# Nanobody mutations at the interface with PncC

The target was nicotinamide-nucleotide amidohydrolase PncC from Eubacteriales.

Target sequence: MITLTDIDVIKLLRKNNLNADTLQENVVAKLREKGVRLATAESCTGGLLSERITAVSGASDVFDFGVCTYANEMKHKVLGVSNETLSVLGAVSAETAMQMAEGARKISGADLAVSTTGIAGPTGGTPEKPIGLVFCGISTKDKSYAVKLMLGGSINKTNSRSYIRKLTSDAVFLTILSILQ

Starting nanobody, numbered sequentially along the chain: QVQLVESGGGLVQAGGSLKVSCAASGRTSSIKTMAWFRQAPGKEREFVSGIIDDDLITYADSVKGRFTISRDNTKNTVSLQMDSLKPEDTAVYYCAAGPKSSFLMSHPSQYDYWGQGTQVTVSS

Co-folded model of the target and the binder:
């Protein structure tokens, strides 16, 4: 497992000549080019992935379904995340992220599903799972995996919650673009 | 178009150090990312460390703090300094290269070119 930081996300945007504020336009264009349909399952981002995708004209060609399962019970009931995973590993874990994405893919029939679960702060962190820890799940027909993020470089900022949520969405969109290359 | 040749593998005692190197030749101007992967017997090939250009460096969590990747673009080489070696670091180490600055640099599918590998054996 590798861990990517907010510095890594920012550098990768720069190295790919991508603008964080319009990154969703690149994602929708690539999904359309490849004929890939996307679904989202969000926790810590609260709907931000779906909002950014649907802000692009023509998003309905590539996006049918997004859900925000903010409570653990809803992750289980709606997305089929196992109660064992939630109790043993917790909501903020690679396995929960993967099961959230798998659940969204199964419900929607999408080709690709992505998920977010993490600790956006300013509270809720622990030494074991600090503020800025985020897992992004990915599910395709062939495999499921997770991306681990540590976005805690903003812990001392007054806007750390918005920063972590925004950088999470940038990382998910970069991941989608990397998959679809 | 691009050939990658690893060197520097060998046998070392636990707690020891070893440096592996990879020389790239051919049409190397298109290479953006170079990485080290390893494969132990009976296991899948796994990511060890990668470098995009010369300034975005990533390590597998299992080797962070023990391993150091470096890249010399004038010689088209990438090196992996491996310190505090453990028996579980025993594997064939592969050099990989590709043209993309990828968020998925830990995935083998992101690389077009592969070396033949060099054996690293860490005895207990």
């Amino acid at each position: 497992m590798i861990t990517l930081t907010d510095i890594d996300v920012i550098k990768l945007l720069r190295k790919n000549n991508l603008n964080a504020d319009t990154l969703q336009e690149n994602v929708v264009a690539k999904l359309r080019e490849k004929g890939v349909r996307l679904a989202t399952a969000e926790s810590c981002t609260g709907g931000l992935l779906s909002e950014r995708i649907t802000a692009v004209s023509g998003a309905s060609d590539v996006f049918d379904f997004g859900v925000c399962t903010y409570a653990n019970e809803m992750k289980h009931k709606v997305l089929g995340v196992s109660n064992e995973t939630l109790s043993v590993l917790g909501a903020v874990s690679a396995e929960t992220a993967m099961q959230m994405a798998e659940g969204a893919r199964k419900i929607s029939g999408a080709d690709l599903a992505v998920s977010t679960t993490g600790i956006a702060g300013p509270t809720g962190g622990t030494p074991e799972k600090p503020i800025g820890l985020v897992f992004c799940g990915i599910s395709t027909k062939d495999k499921s995996y997770a991306v681990k993020l540590m976005l805690g470089g903003s812990i001392n900022k007054t806007n750390s919650r918005s920063y972590i949520r925004k950088l999470t969405s940038d990382a998910v969109f970069l991941t989608i673009l990397s998959i679809l290359q | 178009q691009v050939q990658l040749v690893e060197s520097g593998g060998g046998l070392v005692q636990a707690g020891g150090s070893l440096k592996v190197s990879c020389a790239a030749s051919g049409r190397t101007s298109s290479i953006k990312t170079m990485a080290w992967f390893r494969q132990a017997p009976g296991k899948e090939r796994e990511f060890v460390s990668g470098i995009i250009d010369d300034d975005l460096i990533t390590y597998a969590d299992s080797v962070k703090g023990r391993f150091t990747i470096s890249r010399d673009n004038t010689k088209n080489t990438v090196s992996l300094q491996m310190d505090s070696l453990k028996p579980e670091d025993t594997a064939v180490y592969y050099c990989a290269a590709g043209p993309k600055s990828s968020f998925l640099m830990s995935h083998p599918s992101q690389y077009d070119y592969w070396g033949q590998g060099t054996q690293v054996t860490v005895s207990s």

All structures and binding effects described here were computed, and however reasonable they appear, none was measured.

## L104G

With L104G in CDR3, predicted affinity fell sharply from that of the starting design, the initial reference. Leu104 had packed against target Ser178 and Ile179, whereas glycine only grazed Ser178. Neighboring binder Phe103 also lost target Val147 and Leu149. Removing the side chain probably both uncovered a hydrophobic patch and loosened the loop.

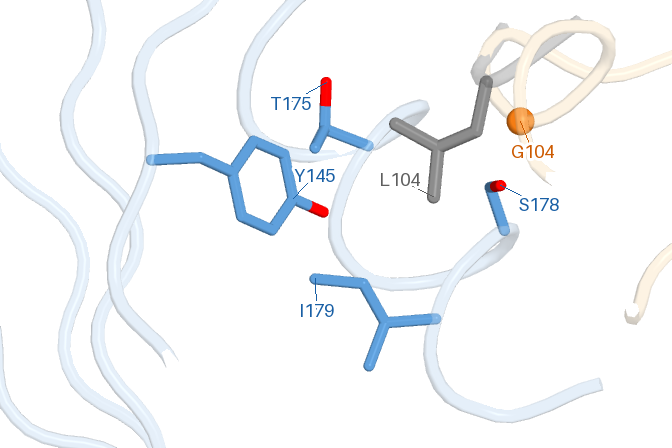
L104G near target Tyr145, Thr175, Ser178 and Ile179, with the old side chain in gray, the new in orange and target residues in blue. In every panel, a dashed line is a polar contact in that particular model; the text follows the consensus of the predictions, so the two can differ.

## L104F

L104F was computed to be strongly unfavorable. The ring kept leucine's partners and added target Tyr145, Val147 and Thr175, while binder Phe103 lost target Leu149. Broader contact did not help, perhaps because a rigid aromatic group fitted this surface less well than leucine.

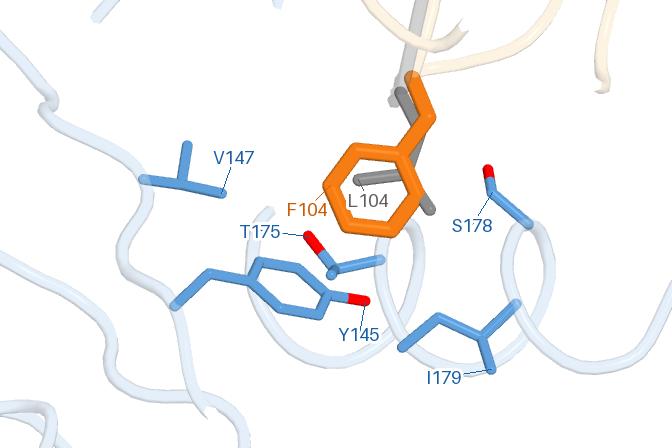
L104F with target Tyr145, Val147, Thr175, Ser178 and Ile179.

## S101G

Predicted affinity fell with S101G in CDR3. Ser101 had packed on target Lys15 and formed a backbone hydrogen bond to Asn16. Glycine barely reached Lys15, and that bond passed to binder Ser102. Binder Asp55 lost its backbone hydrogen bond to target Lys11, and Phe103 withdrew from target Leu4 and Val9. Glycine's flexibility may have let the loop settle differently.

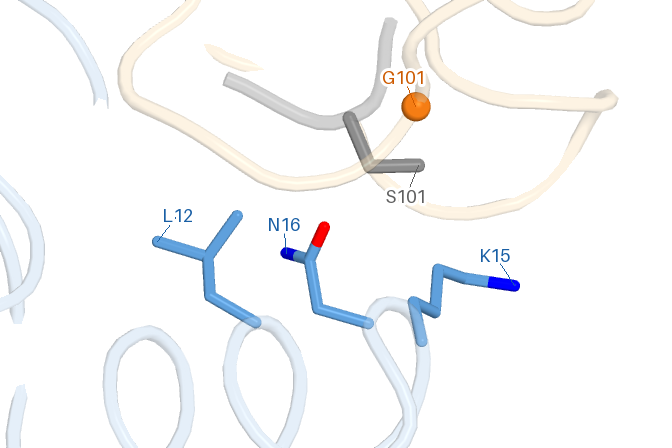
S101G with target Leu12, Lys15 and Asn16.

## L56H and F103S

Combining L56H in CDR2 with F103S in CDR3 caused a large fall in predicted affinity, and the variant could not be placed reliably on the target. In the reference, Leu56 lay against target Lys11, Leu12 and Lys15. Phe103 occupied a largely hydrophobic site that included target Leu4, Val9, Leu12, Ala171, Leu174 and Thr175. More polar side chains probably suited these surfaces poorly, although the two effects could not be separated.

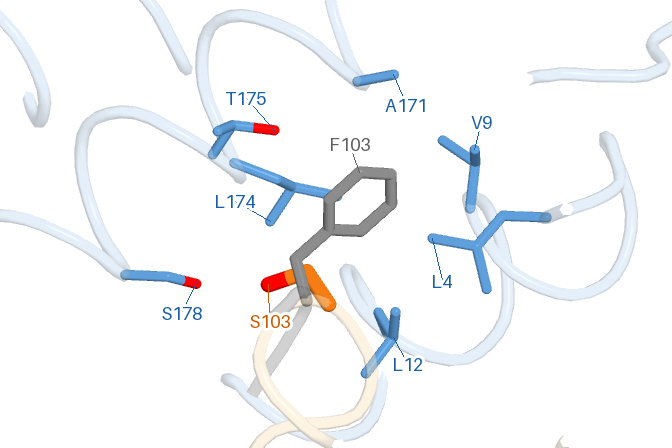
F103S, overlaid on the earlier design's pose, with target Leu4, Val9, Leu12, Ala171, Leu174, Thr175 and Ser178.

## Y59S and S101W

The pair Y59S and S101W was computed to be unfavorable. Position 59 in CDR2 only brushed target Ile2 with either side chain. Trp101 spread across target Leu12, Leu174, Leu177 and Ser178 and hydrogen-bonded to Asn16 and Gln181. However, binder Ile52 lost target Lys15, and the bond from binder Asp55 to target Lys11 disappeared. The bulky indole may have displaced CDR2, but Y59S could also have contributed.

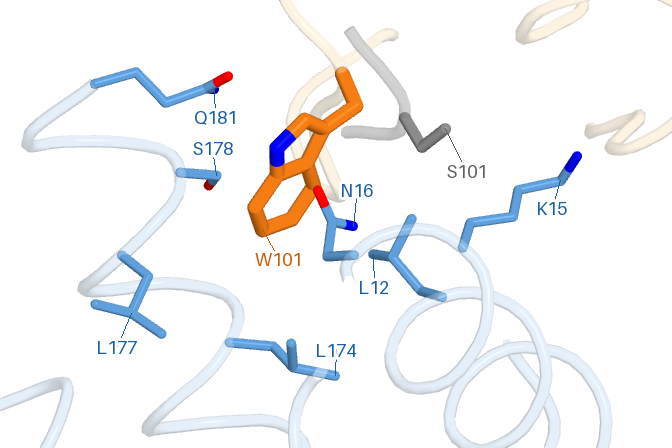
S101W with target Leu12, Lys15, Asn16, Leu174, Leu177, Ser178 and Gln181.

## S106D

Predicted affinity rose with S106D in CDR3, and this variant became the reference. Aspartate packed on target Ile2 just as serine had, and binder Ser101 stopped packing on target Lys15. No new hydrogen bond or salt bridge was identified, so the contacts left the gain unexplained.

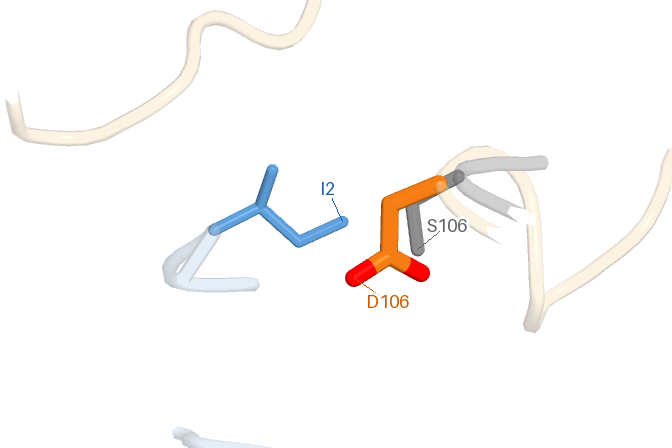
S106D beside target Ile2.

## Y59L

Y59L left predicted affinity essentially unchanged and was not retained. Like tyrosine, leucine made only glancing contact with target Ile2, consistent with a peripheral role for this CDR2 position.

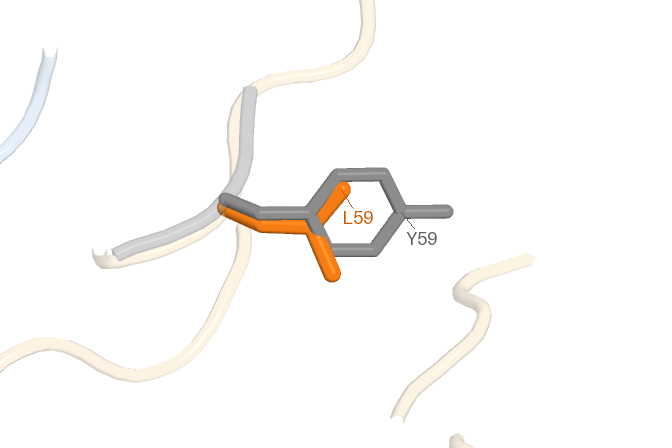
Y59L, with no target residue near enough to be drawn.

## L104R

For L104R, predicted affinity fell steeply. Arginine preserved packing on target Ser178 and Ile179 and hydrogen-bonded to the Ser178 backbone, while binder Phe103 lost its own bond to that residue. The new positive charge also lay near target Lys143. Repulsion plausibly added to the cost of replacing leucine, which had already been high for uncharged substitutes.

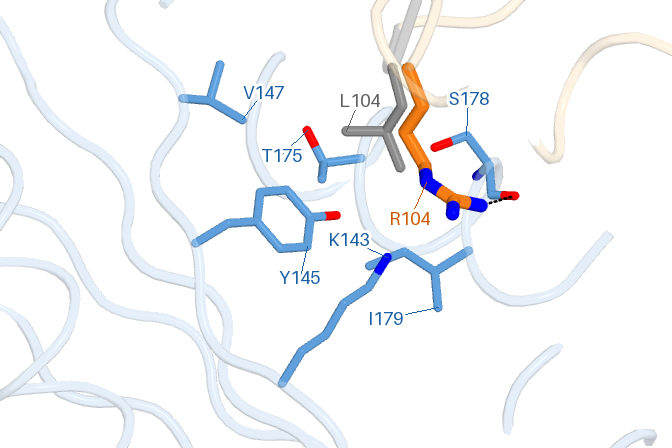
L104R with target Lys143, Tyr145, Val147, Thr175, Ser178 and Ile179.

## H107M

The CDR3 mutation H107M was computed to be unfavorable. Both side chains packed on target Tyr145, but binder framework residue Asp61 lost its hydrogen bonds to target Met1 and Thr3. The penalty may therefore have arisen indirectly, through a poorer hold on the target's N-terminus.

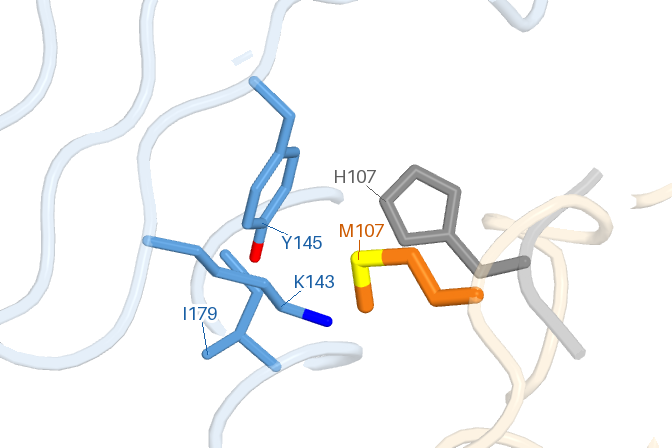
H107M with target Lys143, Tyr145 and Ile179.

## T58V

T58V in CDR2 raised predicted affinity and joined S106D in the reference. Threonine had packed on target Ile2, and valine reached Leu4 as well. Binder Asp61 also gained packing on target Met1. Valine resembles threonine in shape but has a methyl in place of the hydroxyl, which probably suited these nonpolar neighbors better.

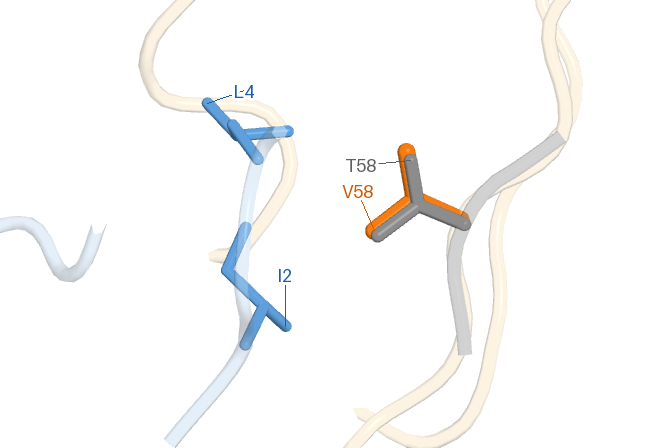
T58V with target Ile2 and Leu4.

## F103R

F103R was computed to be highly unfavorable and gave no dependable binding geometry. Phenylalanine had filled the site around target Leu4, Leu12 and Leu174, where a charged group would be costly to bury. This single mutation supported the inference that position 103 served as a hydrophobic anchor.

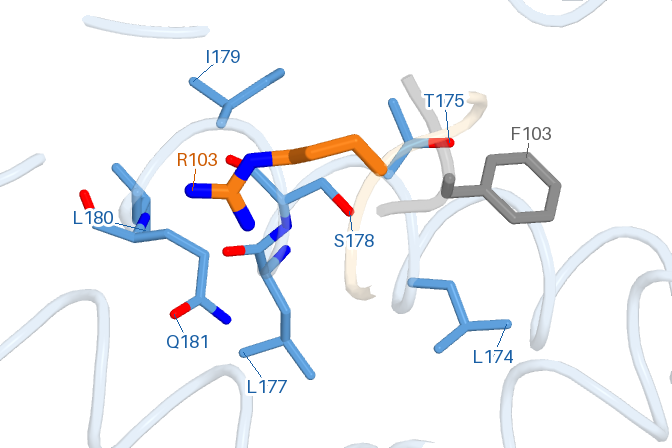
F103R, overlaid on the earlier design's pose, with target Leu174, Thr175, Leu177, Ser178, Ile179, Leu180 and Gln181.

## S101A and F103I

Predicted affinity rose when S101A and F103I were introduced together, and both entered the reference. Ala101 kept the backbone hydrogen bond to target Asn16 and restored packing on Lys15. Ile103 retained target Leu4, Leu12, Ala171, Leu174 and Thr175, but gave up Val9, Val147, Leu149 and the backbone bond to Ser178. Binder Leu104 shifted from target Ile179 to Thr175. Compact nonpolar side chains may have seated the loop better, though neither mutation was tested alone.

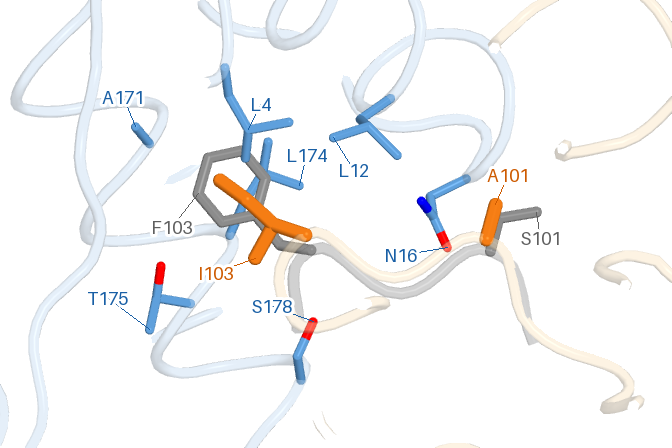
F103I and S101A with target Leu4, Leu12, Asn16, Ala171, Leu174, Thr175 and Ser178.

## H107L

H107L was computed to be roughly neutral, so histidine stayed. Leucine maintained the packing on target Tyr145. Unlike methionine in an earlier reference, it cost binder Asp61 no hydrogen bonds, suggesting that an imidazole was not essential here.

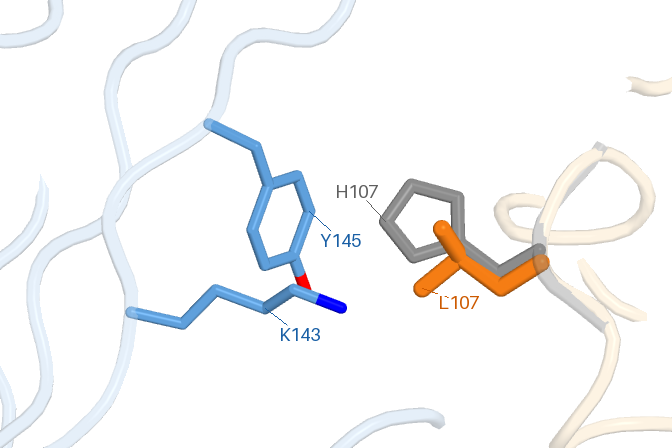
H107L with target Lys143 and Tyr145.

## I103M

Predicted affinity hardly moved with I103M, and the reference was kept. Methionine preserved isoleucine's contacts and recovered target Val9 and the backbone hydrogen bond to Ser178. Meanwhile, binder Ser102 lost its bond to Ser178, and Leu104 exchanged target Thr175 for Tyr145 and Ile179. These changes may have offset one another in a site that accepted several hydrophobic shapes.

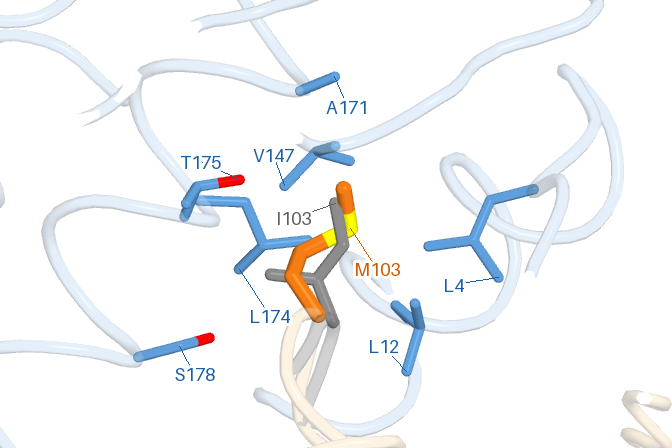
I103M with target Leu4, Leu12, Val147, Ala171, Leu174, Thr175 and Ser178.

## L56F and L104W

Together, L56F and L104W lowered predicted affinity. Phe56 covered the same target residues as leucine: Asp8, Lys11, Leu12 and Lys15. Trp104 kept target Ser178 and traded Thr175 for Tyr145 and Ile179. Binder Gln110 gained a hydrogen bond to target Gln181, while Asp55 lost its bond to target Lys11. The loss was consistent with the earlier result for an aromatic ring at 104, but could not be assigned to either mutation.

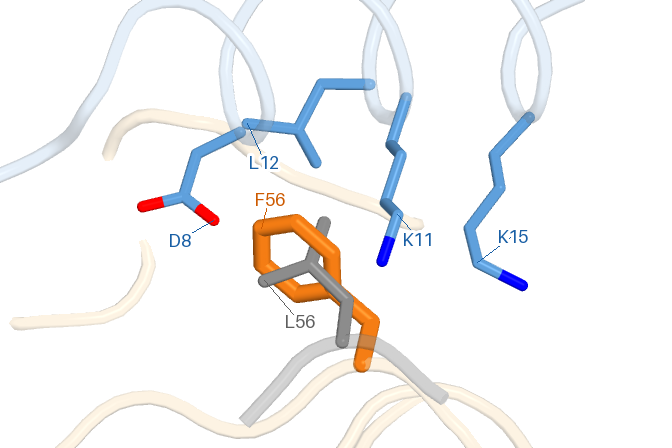
L56F with target Asp8, Lys11, Leu12 and Lys15.

## I103V and D106F

A large fall in predicted affinity followed I103V and D106F. The shorter Val103 kept target Leu174 and Thr175 and touched Val147, but no longer reached Leu4, Leu12 or Ala171. Phe106 packed on target Ile2, as aspartate had. An underfilled hydrophobic site and removal of the favorable aspartate were both possible causes.

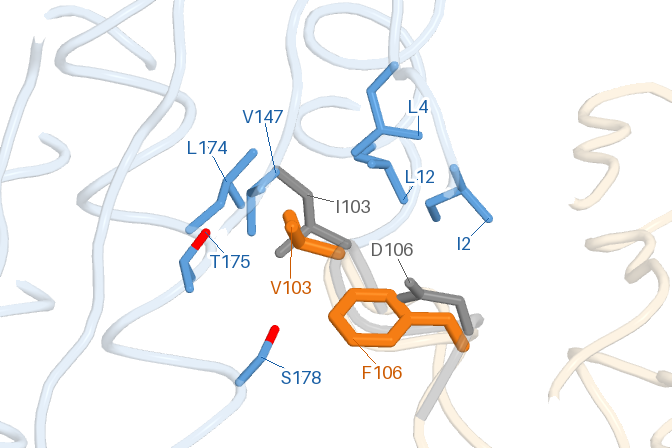
I103V and D106F with target Ile2, Leu4, Leu12, Val147, Leu174, Thr175 and Ser178.

## Final design

The best design carried T58V, S101A, F103I and S106D. Its predicted affinity was far above that of the starting nanobody, and its interface was modelled with confidence.

Final sequence: QVQLVESGGGLVQAGGSLKVSCAASGRTSSIKTMAWFRQAPGKEREFVSGIIDDDLIVYADSVKGRFTISRDNTKNTVSLQMDSLKPEDTAVYYCAAGPKASILMDHPSQYDYWGQGTQVTVSS

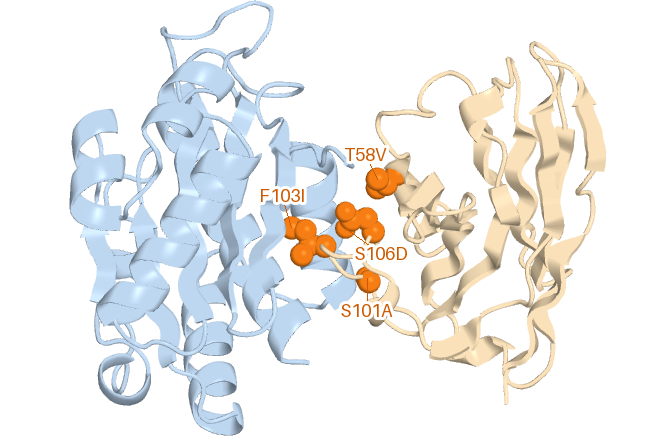
The final complex, with the target in pale blue, the binder in pale orange and side chains that differ from the start as orange spheres.

## What the predictions favored

The predictions favored a substantial hydrophobic side chain at binder position 103, against target Leu4, Leu12, Ala171, Leu174 and Thr175. Isoleucine and methionine were comparable, whereas variants with arginine, serine or valine fared much worse, the last two alongside other mutations. At 104, leucine beside target Ser178 outperformed every replacement. Position 101 appeared to need a small residue other than glycine, with its backbone bonded to target Asn16.

At the target's N-terminus, the predictions favored binder Val58 against Ile2 and Leu4, and Asp106 beside Ile2. Binder Leu56 packed on the helix bearing target Lys11 and Lys15, and histidine or leucine at 107 suited target Tyr145. The final model also had salt bridges from binder Asp53 and Asp55 to target Lys15, and from binder Asp61 to target Lys148, although these aspartates were never varied.

The changes to avoid were glycine at 101 or 104, positive charge at 103 or 104, methionine at 107, and probably aromatic bulk at 101 or 104. Additional contacts alone did not reliably raise predicted affinity.